The target was the conjugal transfer protein TrbA from Bacteroidota, or possibly one domain of it. Its binding site was a largely helical surface where acidic residues bordered hydrophobic patches and stretches of loop.

Target sequence: MAKIKGEKQYQLLLKKVEELMEIVNENTSENDPDFIELDVLADLVEEYETEHYPIAVPSLTEVLKLRMLELNLTQKTLAEMLGISASRVSEYLTGKSEPTLQVARKIHQKLNIDANVILGAV

Starting binder, a 118-residue nanobody: QVQLVESGGGMVQPGGSLRLSCAASGFALRFYYMSWVRRAPGKGPEWVSTIYRLNGRTNYADSVKGRFTISRDNAKNTLYLQMNSLKPEDTALYYCAAEGYTSGSIHWGQGTQVTVSS

All structures and binding outcomes here were predicted by computation, and none was measured. Residues are numbered sequentially along each chain, not by an antibody scheme.

The nanobody met the target through its framework and its three binding loops, CDR1, CDR2 and CDR3. Each mutant was made from the best design so far, called the working design, and compared with it.

## Mutant 1: R57->I

Relative to the starting design, R57->I was predicted to bind about equally well. In CDR2, R57 had only grazed target T50, and isoleucine made no lasting contact, so there was apparently little to lose or gain. The replacement was not kept.

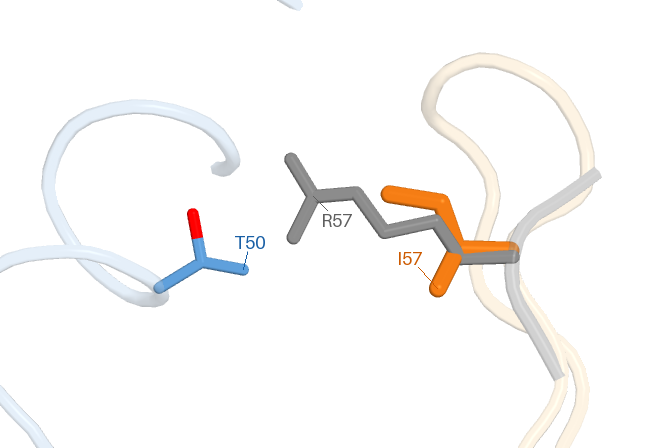
R57->I near target T50, with the old side chain in gray, the new one in orange and target residues in blue. Throughout, dashed lines are the polar contacts of just the one model drawn; the text follows the consensus of the predictions, so the two can differ.

## Mutant 2: F27->E

Versus the working design, F27->E bound worse in the model and was dropped. This CDR1 position kept its backbone hydrogen bond to target E26, but binder N77 lost its contact with that residue. The ring may have supported the loop's shape, a role poorly suited to a charged side chain.

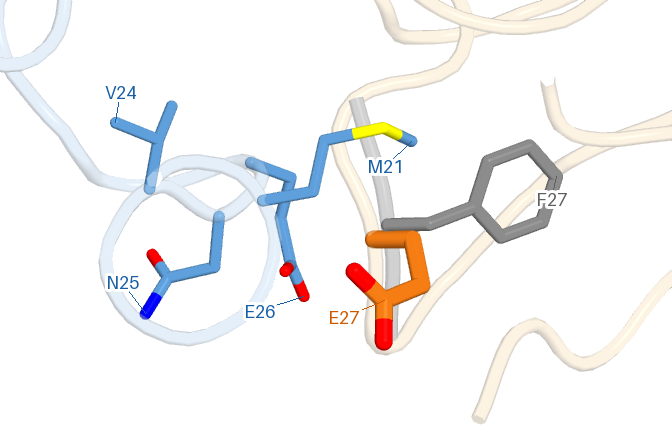
F27->E beside target M21, V24, N25 and E26.

## Mutant 3: R53->M

With R53->M, predicted binding weakened. In CDR2, R53 had formed salt bridges with target D39 and D43 and rested against A42 and E46. Methionine made no stable contact, and neighboring binder L54 lost its hold on target E46. A neutral side chain seemed a poor match for this acidic patch, and R53 stayed.

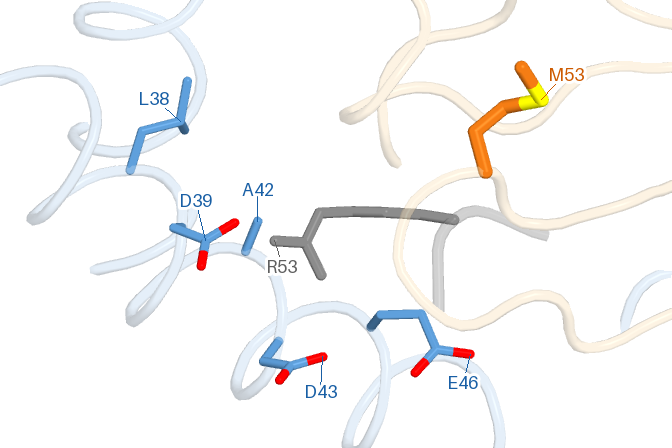
R53->M with target D39, A42, D43 and E46.

## Mutant 4: Y33->F and R53->F

Following Y33->F and R53->F, computed binding was greatly reduced, and no reliable pose emerged. The pair removed the CDR1 hydroxyl that bonded to target E49 and the CDR2 charge that paired with target D39 and D43. Either loss could have contributed, and neither replacement was kept.

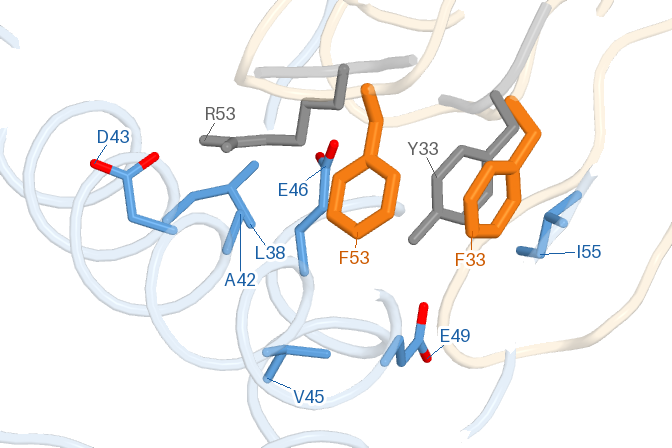
Y33->F and R53->F, laid onto the working design's pose, near target D43, E46, E49 and I55.

## Mutant 5: F31->R

The modelled interaction of the F31->R mutant lost much of its strength against the working design. In CDR1, F31 had nestled among target V24, F35, L38 and D39. The mutant could not be placed with confidence and was discarded. This mostly hydrophobic patch probably could not repay the cost of burying a charge.

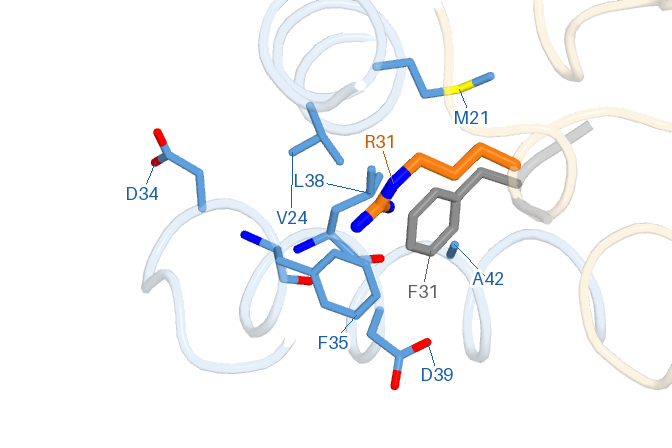
F31->R, laid onto the working design's pose, among target V24, F35, L38 and D39.

## Mutant 6: Y101->L and S103->L

For Y101->L with S103->L, predicted binding was on par with that of the working design, which stayed unchanged. In CDR3, Y101 had touched target V17, M21, A42, V45, E46 and E49. Leucine retained only V17 and M21, while position 103 had no steady contact before or after. The remaining hydrophobic packing may have sufficed in this pairing.

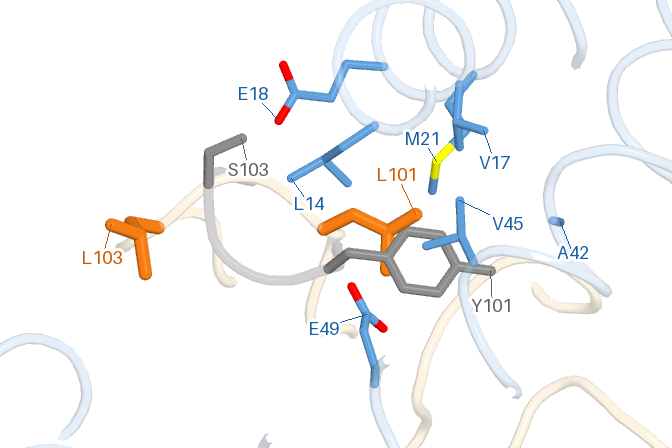
Y101->L and S103->L with target V17, M21, A42, V45 and E49.

## Mutant 7: R30->G and Y33->P

Relative to the working design, R30->G with Y33->P was expected to bind far worse. Binder R30 had formed a salt bridge with target E30, and binder Y33 a hydrogen bond with target E49. Besides removing those side chains, flexible glycine and rigid proline may have distorted CDR1, though there was no dependable pose to show it. Both were dropped.

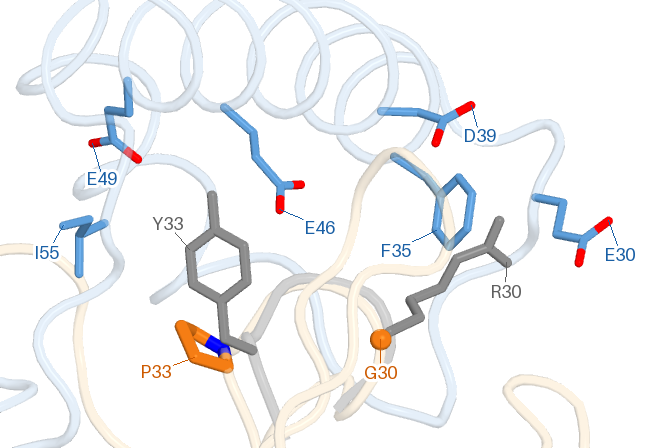
R30->G and Y33->P with target E30, F35, E46, E49 and I55.

## Mutant 8: F31->D

Versus the working design, F31->D was predicted to bind far worse, and its placement was uncertain. Both charges had now fared badly in place of the ring that met target V24, F35 and L38. This suggested a need for hydrophobic bulk, and F31 remained.

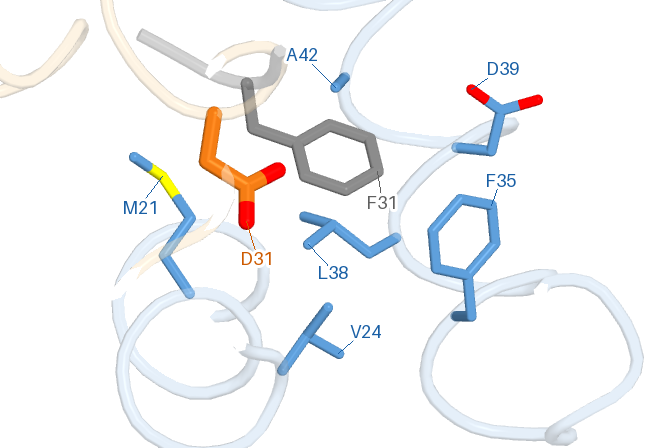
F31->D, laid onto the working design's pose, among target V24, F35, L38 and D39.

## Mutant 9: R30->Q and I106->V

With R30->Q and I106->V, predicted binding improved. In CDR1, glutamine stayed against target F35 but gave up the salt bridge to E30. In CDR3, valine still touched target E62 but no longer K65. These contacts did not explain the gain, nor show which replacement produced it. Both entered the working design.

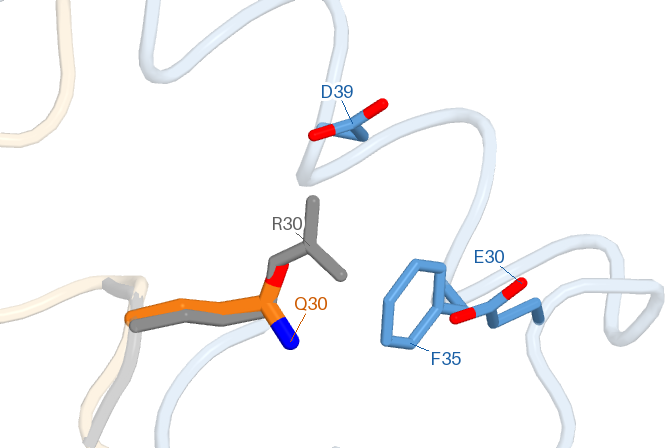
R30->Q beside target E30, F35 and D39.

## Mutant 10: Y33->K and Y52->R

Following Y33->K and Y52->R, modelled binding fell sharply, leaving no trustworthy pose. Both tyrosines, in CDR1 and CDR2, had leaned on target I55, and binder Y33 had also bonded to target E49. Even near an acidic surface, flexible positive side chains apparently could not stand in for this pair of rings. Neither was adopted.

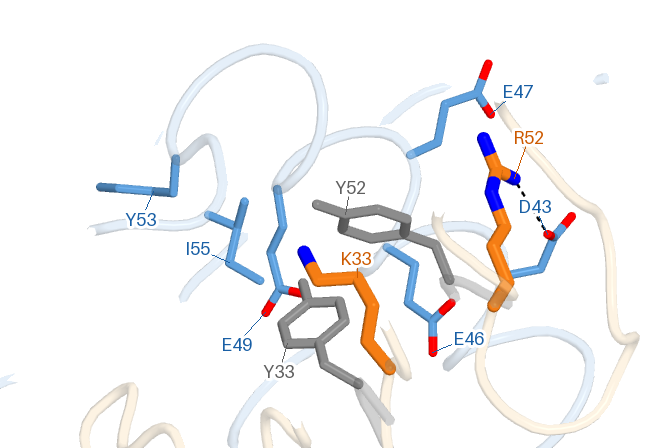
Y33->K and Y52->R near target D43, E46, E49 and I55.

## Mutant 11: Y33->F

The computed interaction of the Y33->F mutant was far weaker than that of the working design. Only a hydroxyl was removed, yet the position lost its hydrogen bond to target E49 and its packing against E46 and I55, and the binder shifted. The hydroxyl probably anchored the ring, so Y33 was retained.

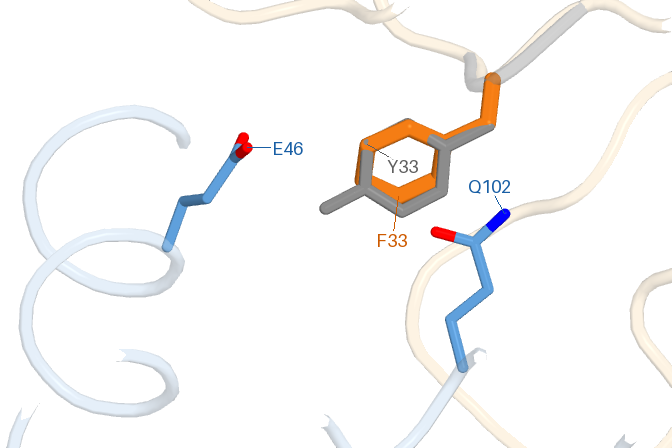
Y33->F, with the earlier binder laid onto the new pose, shown with target E46 and Q102.

## Mutant 12: E99->L and T102->N

For E99->L with T102->N, predicted binding was far stronger than that of the working design. In CDR3, E99 had sat near the like charge of target E62, whereas leucine lay against V57, P58 and E62. Binder T102 had by now only brushed target L14, while asparagine packed against it and made a backbone hydrogen bond to target E49.

Exchanging repulsion for hydrophobic contact plausibly helped, although neither replacement was tested alone. Both were carried forward.

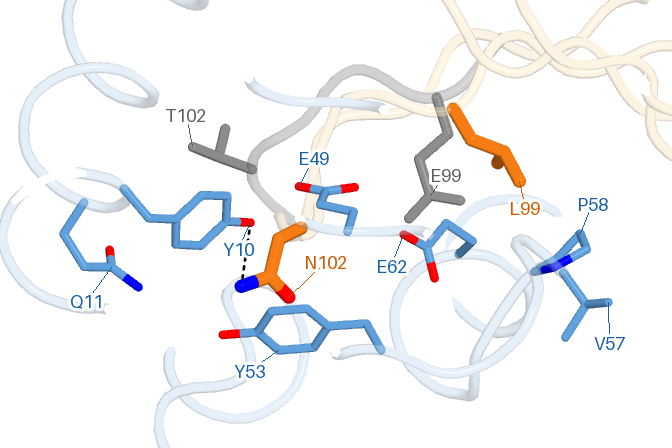
E99->L and T102->N, with the earlier binder laid onto the new pose, near target E49, V57, P58 and E62.

## Mutant 13: T50->W and Y101->I

Relative to the working design, T50->W with Y101->I was predicted to bind far worse. In CDR2, tryptophan added contact with target I55 but lost threonine's hydrogen bond to the backbone of A56. Isoleucine kept target L14, M21 and E49 while releasing V17, A42 and V45. Crowding by the large ring or poorer CDR3 packing could have been responsible, and both replacements were set aside.

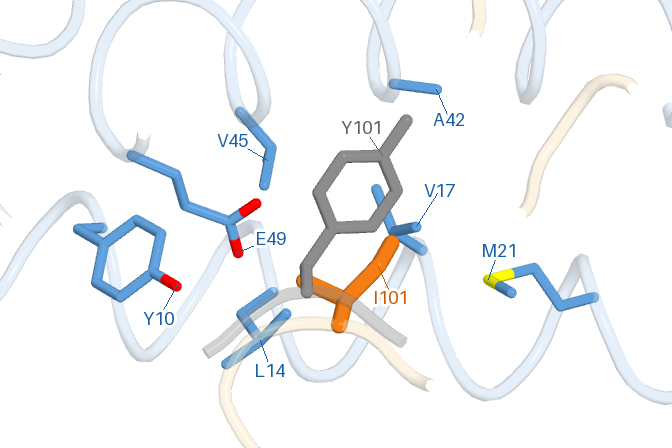
Y101->I among target L14, V17, M21, A42, V45 and E49.

## Mutant 14: F27->R

Versus the working design, F27->R bound far worse in the model, gave no credible pose and was discarded. F27 had bonded to target E26 only through its backbone, yet glutamate and arginine had both been unfavorable. That pattern fitted a structural role for the ring better than simple charge repulsion.

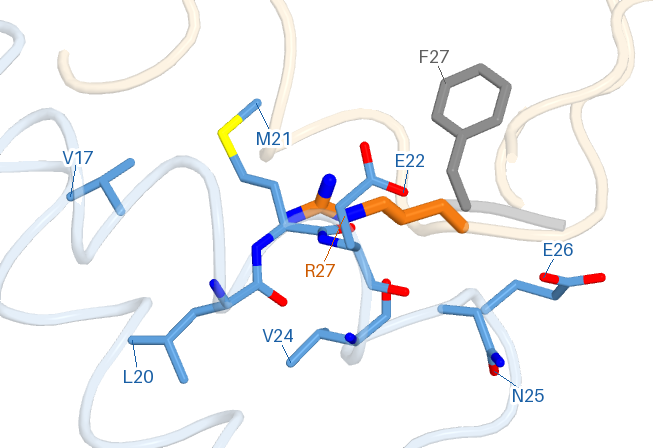
F27->R, laid onto the working design's pose, near target M21, V24, N25 and E26.

## Mutant 15: Y101->F and N102->S

With Y101->F and N102->S, predicted binding weakened. Phenylalanine preserved tyrosine's contacts. Serine kept the backbone bond to target E49 and traded packing against L14 for a hydrogen bond to Y10. Farther away, binder G42 and K43 lost their backbone bonds to target N112. The contacts pointed to no single cause, and the pair was not kept.

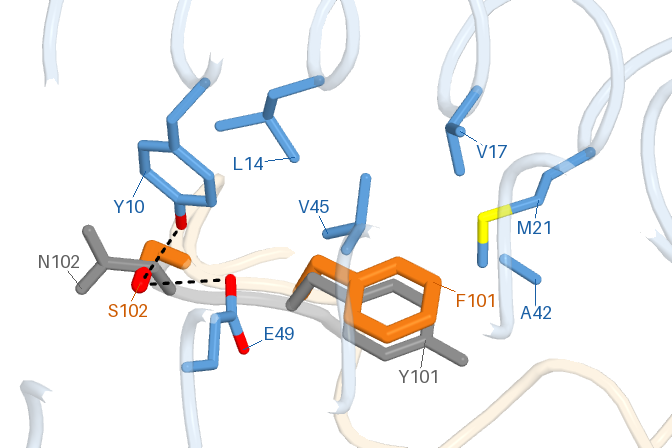
Y101->F and N102->S with target Y10, L14, M21 and E49.

## Mutant 16: L99->W

Following L99->W, computed binding was enhanced, and the mutant became the working design. Tryptophan kept leucine's contacts with target V57, P58 and E62 and also reached A56, so its broad ring probably covered this stretch more fully. Other contacts rearranged: binder R53 gained a salt bridge to target E49, while binder Q30 left target F35.

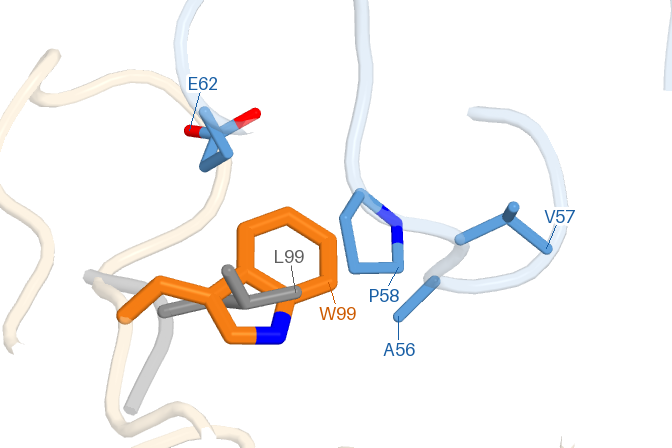
L99->W against target A56, V57, P58 and E62.

## Mutant 17: F27->M and Y33->K

The predicted interaction of the mutant carrying F27->M and Y33->K was far weaker than that of the working design. Methionine preserved backbone bonding to target E26. Lysine lost tyrosine's contacts with target E49 and A56 and merely skimmed E62, and the binder moved. The result was consistent with an anchoring role for Y33, though methionine may also have contributed. Both were dropped.

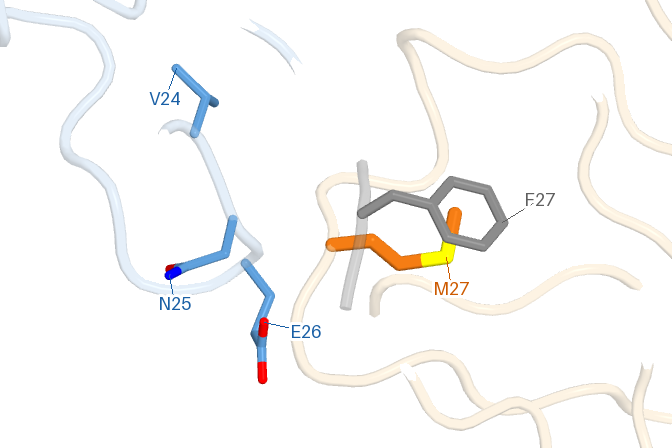
F27->M beside target V24, N25 and E26.

## Mutant 18: L54->Y and V106->Y

For L54->Y with V106->Y, modelled binding was far weaker than that of the working design. In CDR2, Y54 kept target D43 and the backbone bond to E46, but packed against E46 instead of A42. In CDR3, Y106 kept target E62 but lost K65, and binder N102 parted from target Y10 and Y53. One or both rings may have been too bulky, and neither was kept.

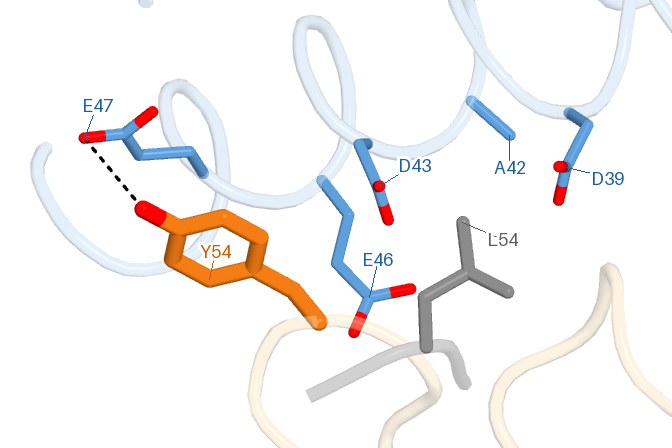
L54->Y near target A42, D43 and E46.

## The resulting design and what the target favored

The best design overall was mutant 16, which carried R30->Q, E99->W, T102->N and I106->V relative to the start. It was predicted to bind far better than the starting design, with a confidently modelled interface.

Final sequence: QVQLVESGGGMVQPGGSLRLSCAASGFALQFYYMSWVRRAPGKGPEWVSTIYRLNGRTNYADSVKGRFTISRDNAKNTLYLQMNSLKPEDTALYYCAAWGYNSGSVHWGQGTQVTVSS

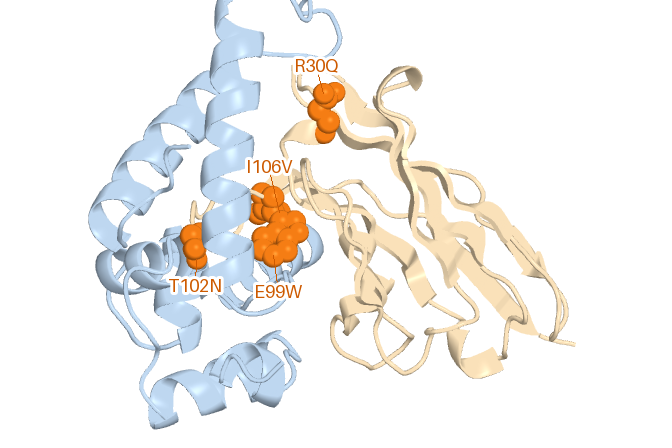
The whole final complex, with the target in pale blue, the binder in pale orange and side chains that differ from the start as orange spheres.

The predictions favored hydrophobic rings at binder positions 27 and 31, the first probably supporting CDR1 and the second covering target F35 and L38. They favored tyrosine at 33, with its hydroxyl bonded to target E49, and arginine at 53, facing the acidic helix. Framework residues P45, W47, Y95 and W108 supplied further packing, though their preferences went untested.

In CDR3, the predictions favored a large hydrophobic side chain at 99, with tryptophan ahead of leucine against target A56, V57 and P58. Binder N102 and V106, like Q30 in CDR1, were supported only as members of pairs. The needs of position 101 were less certain, since leucine was tolerated in one pairing and the tyrosine ended up in a different place, against target Y53 and A56.

The predictions disfavored either charge at binder position 27 or 31, loss of the Y33 hydroxyl and loss of the R53 charge. Larger rings at 50, 54 and 106 also fared poorly, though only in paired replacements. Despite the site's acidity, the predictions favored fitted hydrophobic packing and well-placed polar anchors over simply adding positive charge.